# Shaping an antibody Fv against a Pedobacter acyl-CoA thioester hydrolase

The surface this binder covers on its target, an acyl-CoA thioester hydrolase from Pedobacter, brings distant parts of the chain together. The N-terminus and nearby strands lie beside a helix and loop from near the C-terminus, mixing nonpolar side chains with charged ones.

Target sequence: MYAHETTLRVRYGETDAMGYVYHGNYAEWLEVARVELLREIGMPYTCFEELDIIMPVREMSIRYLKPAHYDELITIRTFLDQLPALRVQLRYELYNEGKELISTAQVLLVPYDRSRKRPCLPPEHFLKLLNPYFGEVVPENLLEYL

Starting design: VH: QVQLQQSGPELVRPGASVKMSCKASGYDFTDYIMHWVKQRPGQALEWIGMIVPINGKVTLNQKFRGKATLNVDKSSNTAYMQLSSLTSEDSAVYYCARMVGEKDYWGQGTTLTVSS VL: DIQMTQSPASLSASVGETVTITCRASENVFKDLTWYQQKQGKSPQLLVYNIDNLKEGVPSRFSGSGSGTQFSLKINSLQPEDFGGYFCQHLSNSRSTFGGGTKLEVK

Modelled complex:
């Protein structure tokens, strides 16, 4: 399992007239956390673009448990529970300053090779950077999960 | 068949530095994080830090910042730890280890004695 | 940093007895909880990983349990080879902490 933690402070423009964060802004927070996770691993999203590979979101689900408010510090824990393959599944937990769970989320990405116009595996170097955290050997010539 | 072979015992004076090695065999060295652990006689295990061999990324326990330096040589499948500014508190057995679920393996330990 | 409080620090028992060692984390460690056995003068040996998974070859008299911040290692019907040191560990991709250890001695 790979886990990453990002913190962000709720901005005034993210709240509604009731002082609560608008639910649509949570999706942007998940993107921030995902981008920073990739950077920490050592293969930021720009490296995928150089390989002509994109990572479109196929599915997203967000469960809202407690509200968030202007100027709160939100902690986002992002999890890769499994080594990515044709699918990249991310699990999220969001906490307020009181360490209460305020939201959970799931995001499913499907790596896509733009030059070949089809889904693909993540780049081999990306899998090699992650493999130490999962304890699986990924054969260079075979991904048995295909 | 997985082995982590550590360098031999070291006897050093206070203020010196020491570099110890951990040679890996029986697996692809770049696929697994290498950890370093300290154990003083009769005391608990203390995590020093880890290194990711494929890119050399190091994460240290805050207590060991400025004390321990971790490196790898991918061509020889060897991890290194250097300890600097040695004191009697650094006298311990030092382990290298691979800590991934069931695929957990430890070196035999390197005994460091710091004496005046 | 996460603190791992292990108890008891020492424990005397007879062959055939059942013992329980506990480990408390200062915060939620999810499933990142491991148990080791260490014989005097030897490297630690893995017993249990991810709370309750026995390493292949570890006798079924060993069992791990717990969740969140409270964890236990249970040894049913102690054998002569079970005496020695026991440690819990939390390990993530960014930090690790060992418990203080338990010395299991023959009564």
């Amino acid at each position: 399992m790979y886990a990453h933690e990002t913190t962000l402070r709720v901005r005034y423009g993210e709240t509604d007239a009731m002082g609560y964060v608008y639910h649509g802004n949570y999706a942007e927070w998940l993107e921030v956390a995902r981008v920073e996770l990739l950077r920490e691993i050592g293969m930021p999203y720009t490296c995928f673009e150089e390989l002509d590979i994109i990572m479109p979101v196929r599915e997203m689900s967000i469960r809202y448990l407690k509200p968030a408010h202007y100027d709160e510090l939100i902690t986002i824990r992002t999890f890769l529970d499994q080594l990515p393959a044709l699918r990249v599944q991310l699990r999220y937990e969001l906490y307020n300053e009181g360490k209460e769970l305020i939201s959970t989320a799931q995001v499913l990405l499907v790596p896509y090779d733009r030059s070949r116009k089809r889904p693909c595996l993540p780049p081999e170097h990306f899998l090699k950077l992650l493999n130490p955290y999962f304890g699986e050997v990924v054969p260079e010539n075979l991904l048995e999960y295909l | 068949q997985v082995q982590l072979q550590q360098s031999g015992p070291e006897l050093v004076r206070p203020g010196a530095s020491v570099k110890m090695s951990c040679k890996a065999s029986g697996y692809d060295f770049t696929d697994y994080i290498m950890h370093w652990v300290k154990q003083r006689p009769g005391q608990a295990l203390e995590w020093i830090g880890m290194i990711v061999p494929i890119n050399g990324k190091v994460t240290l326990n805050q207590k060991f910042r400025g004390k321990a330096t971790l490196n790898v040589d991918k061509s020889s499948n060897t991890a290194y730890m250097q300890l600097s500014s040695l004191t009697s508190e650094d006298s311990a057995v030092y382990y290298c280890a691979r800590m991934v679920g069931e695929k957990d393996y430890w070196g035999q330990g390197t005994t460091l004695t710091v004496s005046s | 940093d996460i603190q791992m409080t292990q108890s008891p620090a020492s424990l005397s028992a007879s062959v055939g007895e059942t013992v329980t060692i506990t480990c408390r984390a200062s915060e939620n460690v999810f499933k990142d909880l491991t148990w080791y056995q260490q014989k005097q003068g030897k490297s630690p040996q893995l017993l249990v990983y991810n709370i309750d998974n026995l390493k292949e070859g570890v006798p079924s008299r060993f069992s791990g349990s717990g969740s969140g911040t409270q964890f236990s290692l249970k040894i049913n019907s102690l054998q002569p080879e079970d005496f020695g040191g026991y440690f819990c560990q939390h390990l993530s991709n960014s930090r690790s902490t060992f418990g203080g250890g338990t010395k299991l001695e023959v009564k």

Every complex here is a computed model, and every outcome is a prediction, not a measurement. Residues are numbered sequentially along the target, VH and VL, without an antibody numbering scheme. Each candidate carries script-chosen changes to the best design so far, called the template. The first template is the starting design, which has no reliable placement on the target.

## 1. VH E102N

VH Glu102 lies in CDR-H3, with no known partners. What is the expected affinity change for the E102N variant?

Result: A predicted decrease. Removing the charge leaves the placement uncertain, so no contact explains the loss. The template stays.

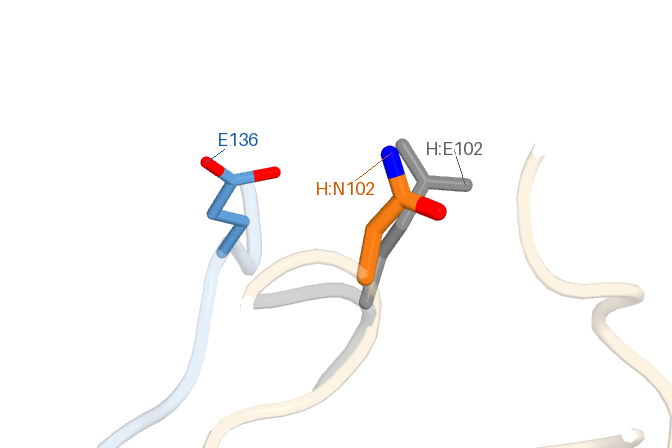
VH E102N near target Glu136, with the old binder laid onto the new pose; close-ups show the old side chain gray, the new one orange and target residues blue. Only one of the repeated predictions is pictured each time, with dashes for its possible hydrogen bonds; only those that persist from model to model count as bonds in the text.

## 2. VH D31P and VL N93T

VH Asp31 sits in CDR-H1 and VL Asn93 in CDR-L3, neither with assignable contacts. What is the likely effect of D31P with N93T?

Result: Likely a loss in binding, and both are dropped. Proline restricts the backbone and threonine adds a branch beside it, but the unresolved complex implicates neither in particular.

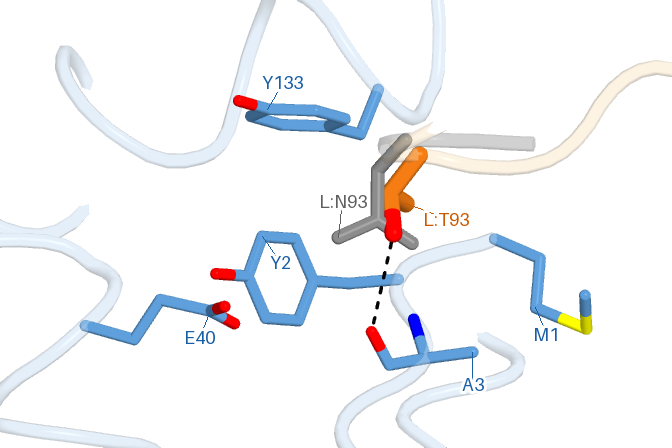
VL N93T with target Met1, Tyr2, Ala3, Glu40 and Tyr133.

## 3. VH I33M

VH Ile33 is a branched, nonpolar CDR-H1 residue whose partners are undetermined. Should the I33M variant be considered a downgrade from the template?

Result: Yes, a predicted downgrade, so isoleucine stays. Methionine's greater flexibility may be a cost, though there is no dependable pose to confirm it.

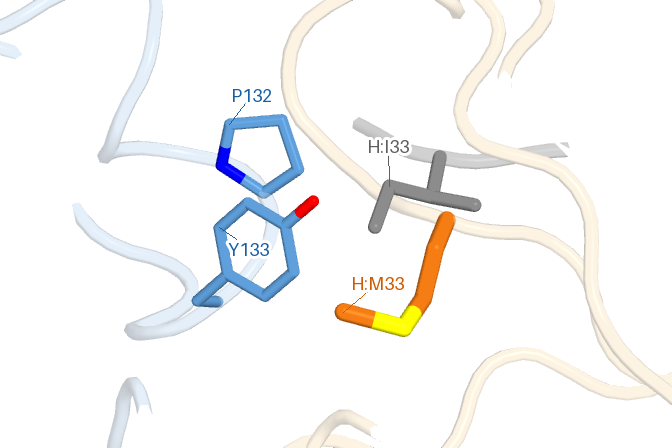
VH I33M beside target Pro132 and Tyr133.

## 4. VL N93M

VL Asn93, still without defined contacts, becomes longer and nonpolar. Would the N93M variant be a stronger or a weaker candidate for binding the target?

Result: Weaker, the prediction suggests, and it is set aside. The placement remains too doubtful to supply a reason.

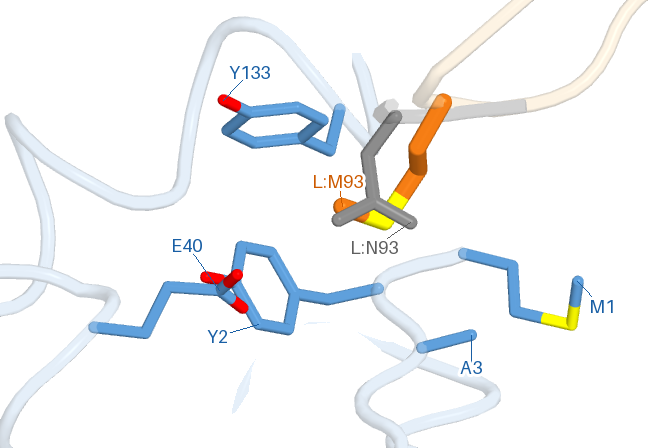
VL N93M with target Met1, Tyr2, Ala3, Glu40 and Tyr133.

## 5. VH G101D and VH K103Y

VH Gly101 and Lys103, in CDR-H3, have no established partners. Is the Fv a worse binder after G101D and K103Y than the template is?

Result: Yes, it is predicted to bind worse, and the pair is discarded. The loop becomes bulkier and more negative without settling on the target, and the two effects cannot be separated.

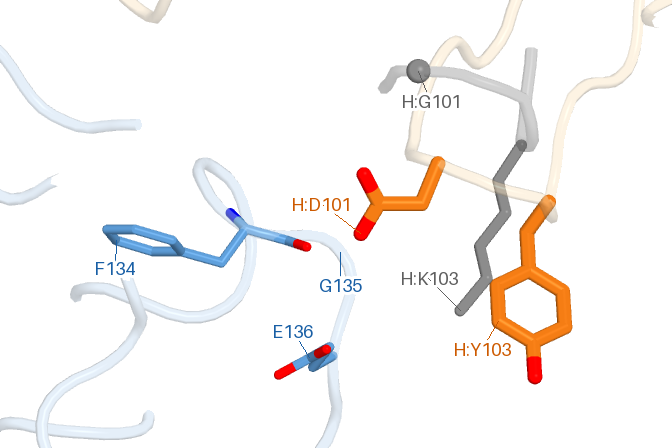
VH G101D and K103Y near target Phe134, Gly135 and Glu136.

## 6. VH D31R

This change reverses the charge of VH Asp31, whose contacts are unknown. What is the expected affinity change for D31R?

Result: A computed decrease, so aspartate remains. The complex is again too uncertain to explain why.

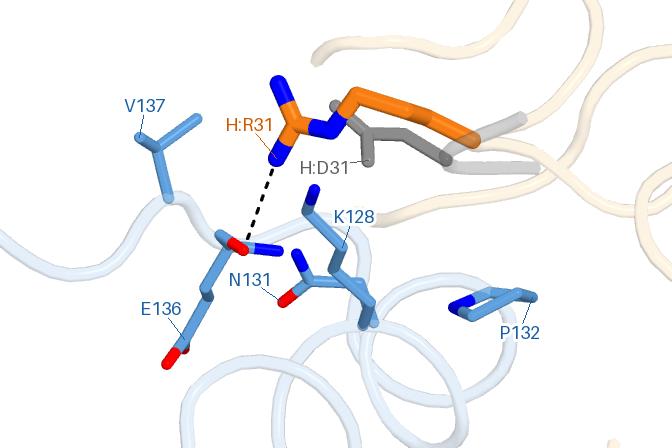
VH D31R with target Lys128, Asn131, Pro132 and Glu136.

## 7. VH I33M and VH V52W

VH Ile33 changes together with Val52 of CDR-H2, neither having a defined contact. What is the likely effect of I33M with V52W?

Result: Likely a loss in binding, with no trustworthy pose, and neither is kept. I33M is unfavorable alone, so the bulky tryptophan's share is unclear.

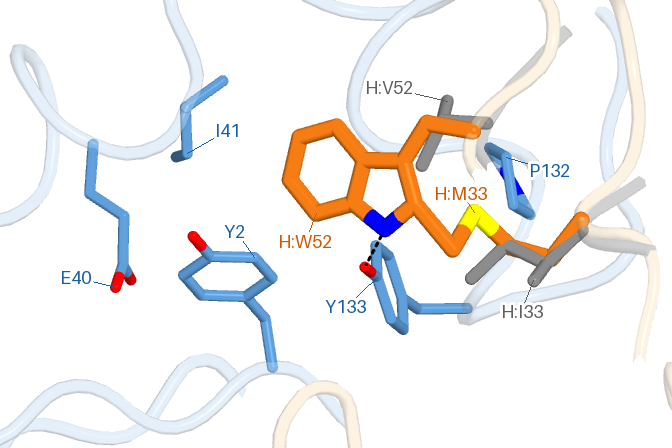
VH I33M and V52W with target Tyr2, Glu40, Ile41, Pro132 and Tyr133.

## 8. VH K103Q

VH Lys103, with no identified partner, loses its charge but stays polar. Should K103Q be considered a downgrade from the template?

Result: Yes, a modelled downgrade, and lysine stays. No contacts can be assigned to account for it.

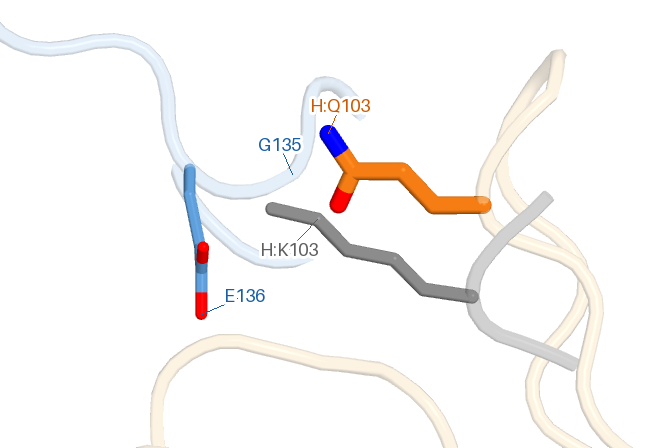
VH K103Q near target Gly135 and Glu136.

## 9. VH Y32H and VL D32Y

VH Tyr32 lies in CDR-H1 and VL Asp32 in CDR-L1, both without known contacts. Would a variant with Y32H and D32Y be a stronger or a weaker candidate?

Result: Stronger, by prediction, and it becomes the template. The Fv now has a well-defined placement. VH His32 rests against target Glu136 and hydrogen-bonds to it, while VL Tyr32 lies against target Met1 and hydrogen-bonds to target Asp81.

Plausibly, tyrosine offers a hydrogen-bond donor where the binder's aspartate would face another acid. The changes arrive together, however, so neither earns sole credit.

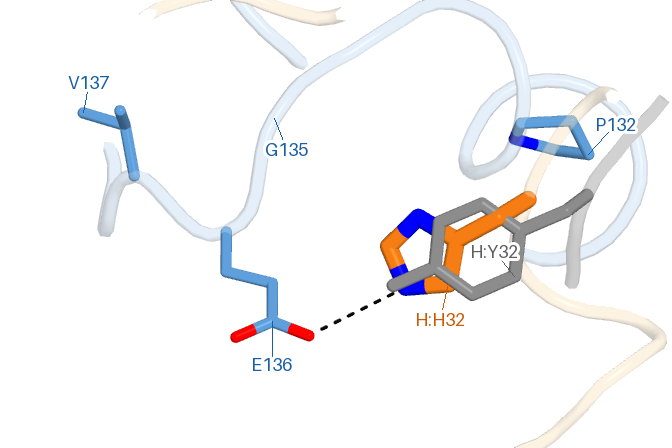
VH Y32H with target Pro132, Gly135, Glu136 and Val137.

## 10. VL N93S

VL Asn93 now touches target Tyr2, Ala3 and Tyr133, and hydrogen-bonds to the Ala3 backbone. Is the Fv a worse binder after N93S?

Result: No, it is predicted to bind better, and serine is carried forward. It keeps the backbone bond and both tyrosine contacts, giving up the packing against Ala3. Elsewhere, VH His32 gains contact with target Gly135 but loses its hydrogen bond to Glu136, and VH Asp28 loses a salt bridge to target Lys128.

A small polar residue may fit this spot best. That agrees with the losses for methionine and threonine, although both come from an earlier template and threonine is not tested alone.

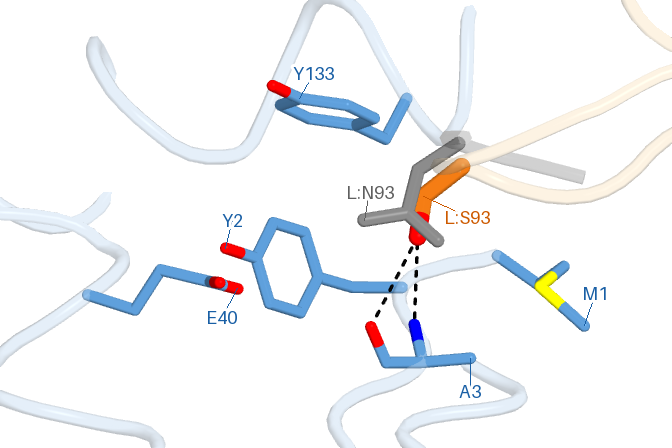
VL N93S with target Met1, Tyr2, Ala3, Glu40 and Tyr133.

## 11. VH G101D

VH Gly101 makes no consistent contact with the target. What is the expected affinity change for G101D alone?

Result: A predicted increase, and the template takes it up. Aspartate only grazes target Gly135, which hardly explains the gain, though replacing glycine may steady CDR-H3. Candidate 5 includes the same change, so its loss may reflect K103Y or the earlier template.

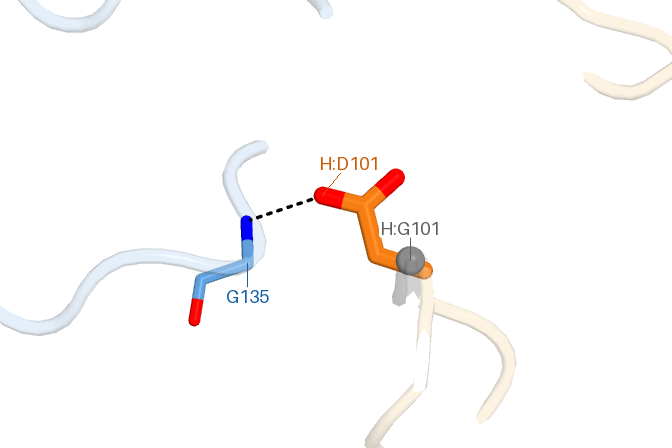
VH G101D beside target Gly135.

## 12. VL F30P

VL Phe30, in CDR-L1, lies against target Asp81 and Arg91. What is the likely effect of F30P?

Result: Likely a large loss in binding, so phenylalanine stays. Proline touches target Phe79 and Arg91 but not Asp81, and VL Ser92 loses contact with target Met1. The broad aromatic ring probably covers this patch better, and proline may also distort the loop.

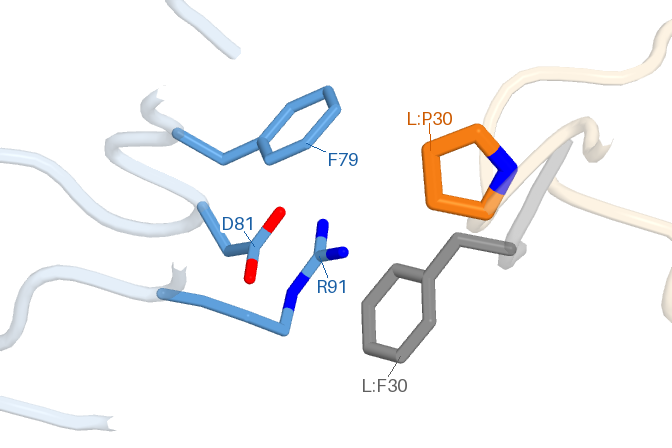
VL F30P with target Phe79, Asp81 and Arg91.

## 13. VH K103Y and VL Y32N

VH Lys103 has no lasting target contact, while VL Tyr32 meets target Met1 and hydrogen-bonds to Asp81. Should K103Y with Y32N be considered a downgrade?

Result: Yes, a large predicted downgrade, and both are rejected. VL Asn32 only brushes Met1 and lacks the Asp81 bond, and VL Ser92 also loses Met1. New contacts do not compensate: VH Tyr103 meets target Glu136, VH Asn55 meets target Leu129, and VH Lys57 forms a salt bridge and a backbone hydrogen bond with target Glu40.

Asparagine is probably too short to do tyrosine's job, although K103Y may share the blame.

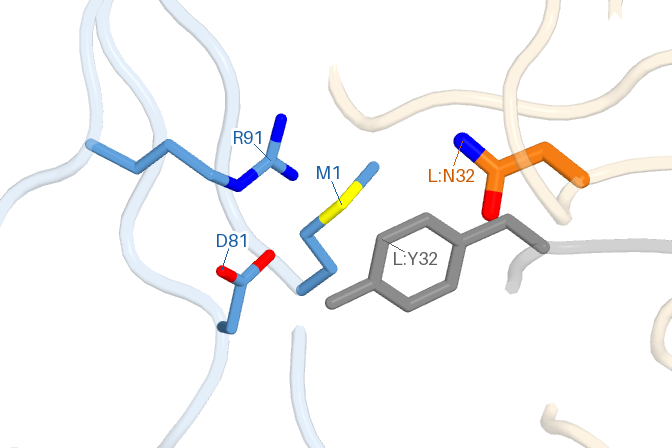
VL Y32N with target Met1, Asp81 and Arg91.

## 14. VH D31E and VL Y32R

VH Asp31 skims target Asn131 and Pro132, and VL Tyr32 spans target Met1 and Asp81. Would D31E with Y32R make a stronger or a weaker candidate?

Result: Much weaker, according to the prediction, so the template stands. VH Glu31 keeps the same faint contacts. VL Arg32 reaches Met1 but makes no hydrogen bond to Asp81, despite their opposite charges, and VL Ser92 again loses Met1.

Together with candidate 13, this suggests that tyrosine's rigid ring and hydroxyl matter, though neither candidate isolates that position.

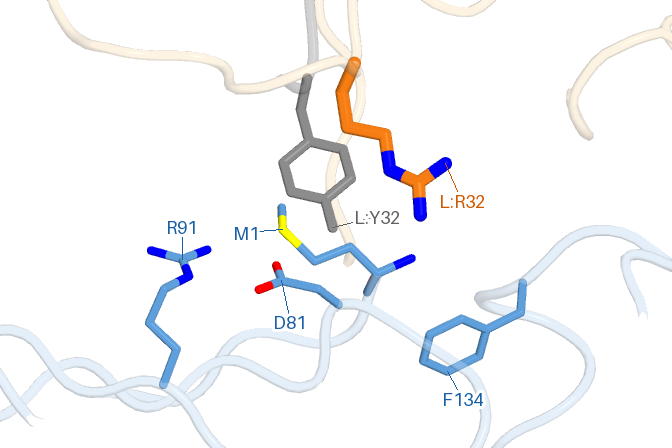
VL Y32R with target Met1, Asp81, Arg91 and Phe134.

## 15. VL R95Y

VL Arg95, in CDR-L3, sits close to target Arg77, another positive residue. Is the Fv a worse binder after R95Y?

Result: No, it is expected to bind better, and the change is kept. VL Tyr95 has no persistent target contact, so relief of charge repulsion is the likeliest reason. A contact with target Met1 also shifts from VL Ser92 to Ser93.

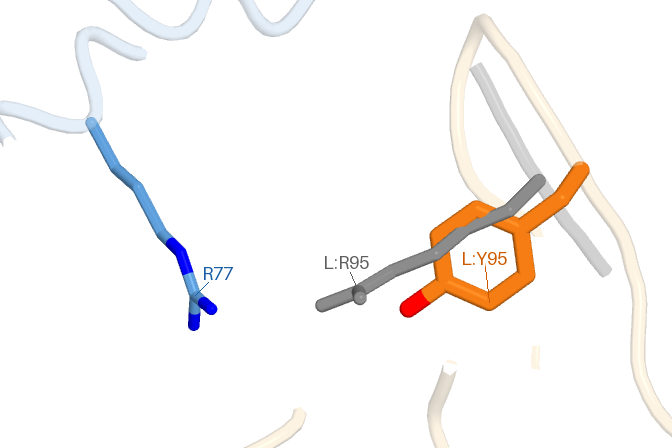
VL R95Y near target Arg77.

## 16. VL E27D

VL Glu27, in CDR-L1, forms a salt bridge with target Arg77. What is the expected affinity change for E27D?

Result: A predicted decrease, so glutamate stays. Aspartate retains the bridge, leaving the loss unexplained by contacts alone. Its shorter reach may give poorer geometry.

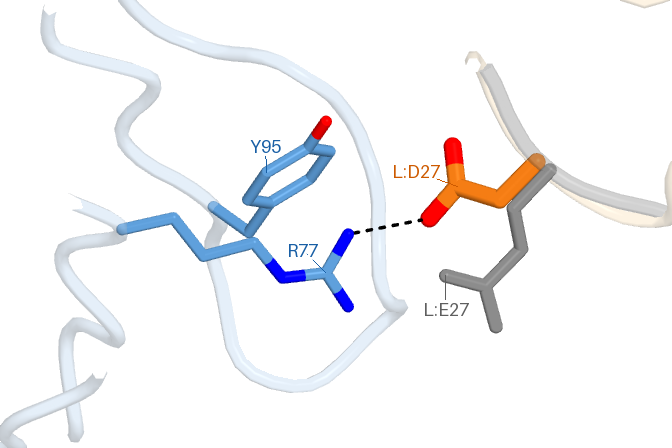
VL E27D with the target's Arg77 and Tyr95.

## The best design and what the target wants

Candidate 15 is the best overall, carrying VH Y32H and G101D with VL D32Y, N93S and R95Y. It is predicted to bind far better than the starting design, through a confidently modelled interface.

Final design: VH: QVQLQQSGPELVRPGASVKMSCKASGYDFTDHIMHWVKQRPGQALEWIGMIVPINGKVTLNQKFRGKATLNVDKSSNTAYMQLSSLTSEDSAVYYCARMVDEKDYWGQGTTLTVSS VL: DIQMTQSPASLSASVGETVTITCRASENVFKYLTWYQQKQGKSPQLLVYNIDNLKEGVPSRFSGSGSGTQFSLKINSLQPEDFGGYFCQHLSSSYSTFGGGTKLEVK

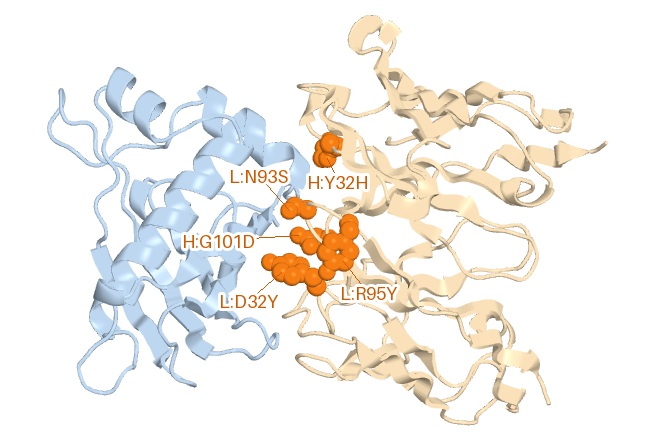
The whole final complex, with the target pale blue, the binder pale orange and side chains that differ from the start as orange spheres.

On VL, the predictions favor two aromatic residues: Phe30 against target Asp81 and Arg91, and Tyr32 covering target Met1 while hydrogen-bonding to Asp81. They favor a small polar residue at VL 93, where serine bonds to the target's Ala3 backbone among Met1, Tyr2 and Tyr133. Near target Arg77, they prefer glutamate at VL 27 and an uncharged tyrosine over arginine at VL 95.

On VH, branched nonpolar side chains carry the modelled interface. Ile33 meets target Pro132 and Tyr133, Val52 meets target Pro132, Ile54 meets target Lys128, and Val100 meets target Phe134 and Gly135, though Ile54 and Val100 are never varied. Aspartate is favored at VH 101 despite little contact, while histidine at VH 32 is supported only as part of a pair.

The predictions argue against replacing the CDR-L1 aromatics, enlarging VL 93, shortening VL Glu27 or placing positive charge beside target Arg77. They also caution against judging a design by its new contacts, which need not make up for those it loses.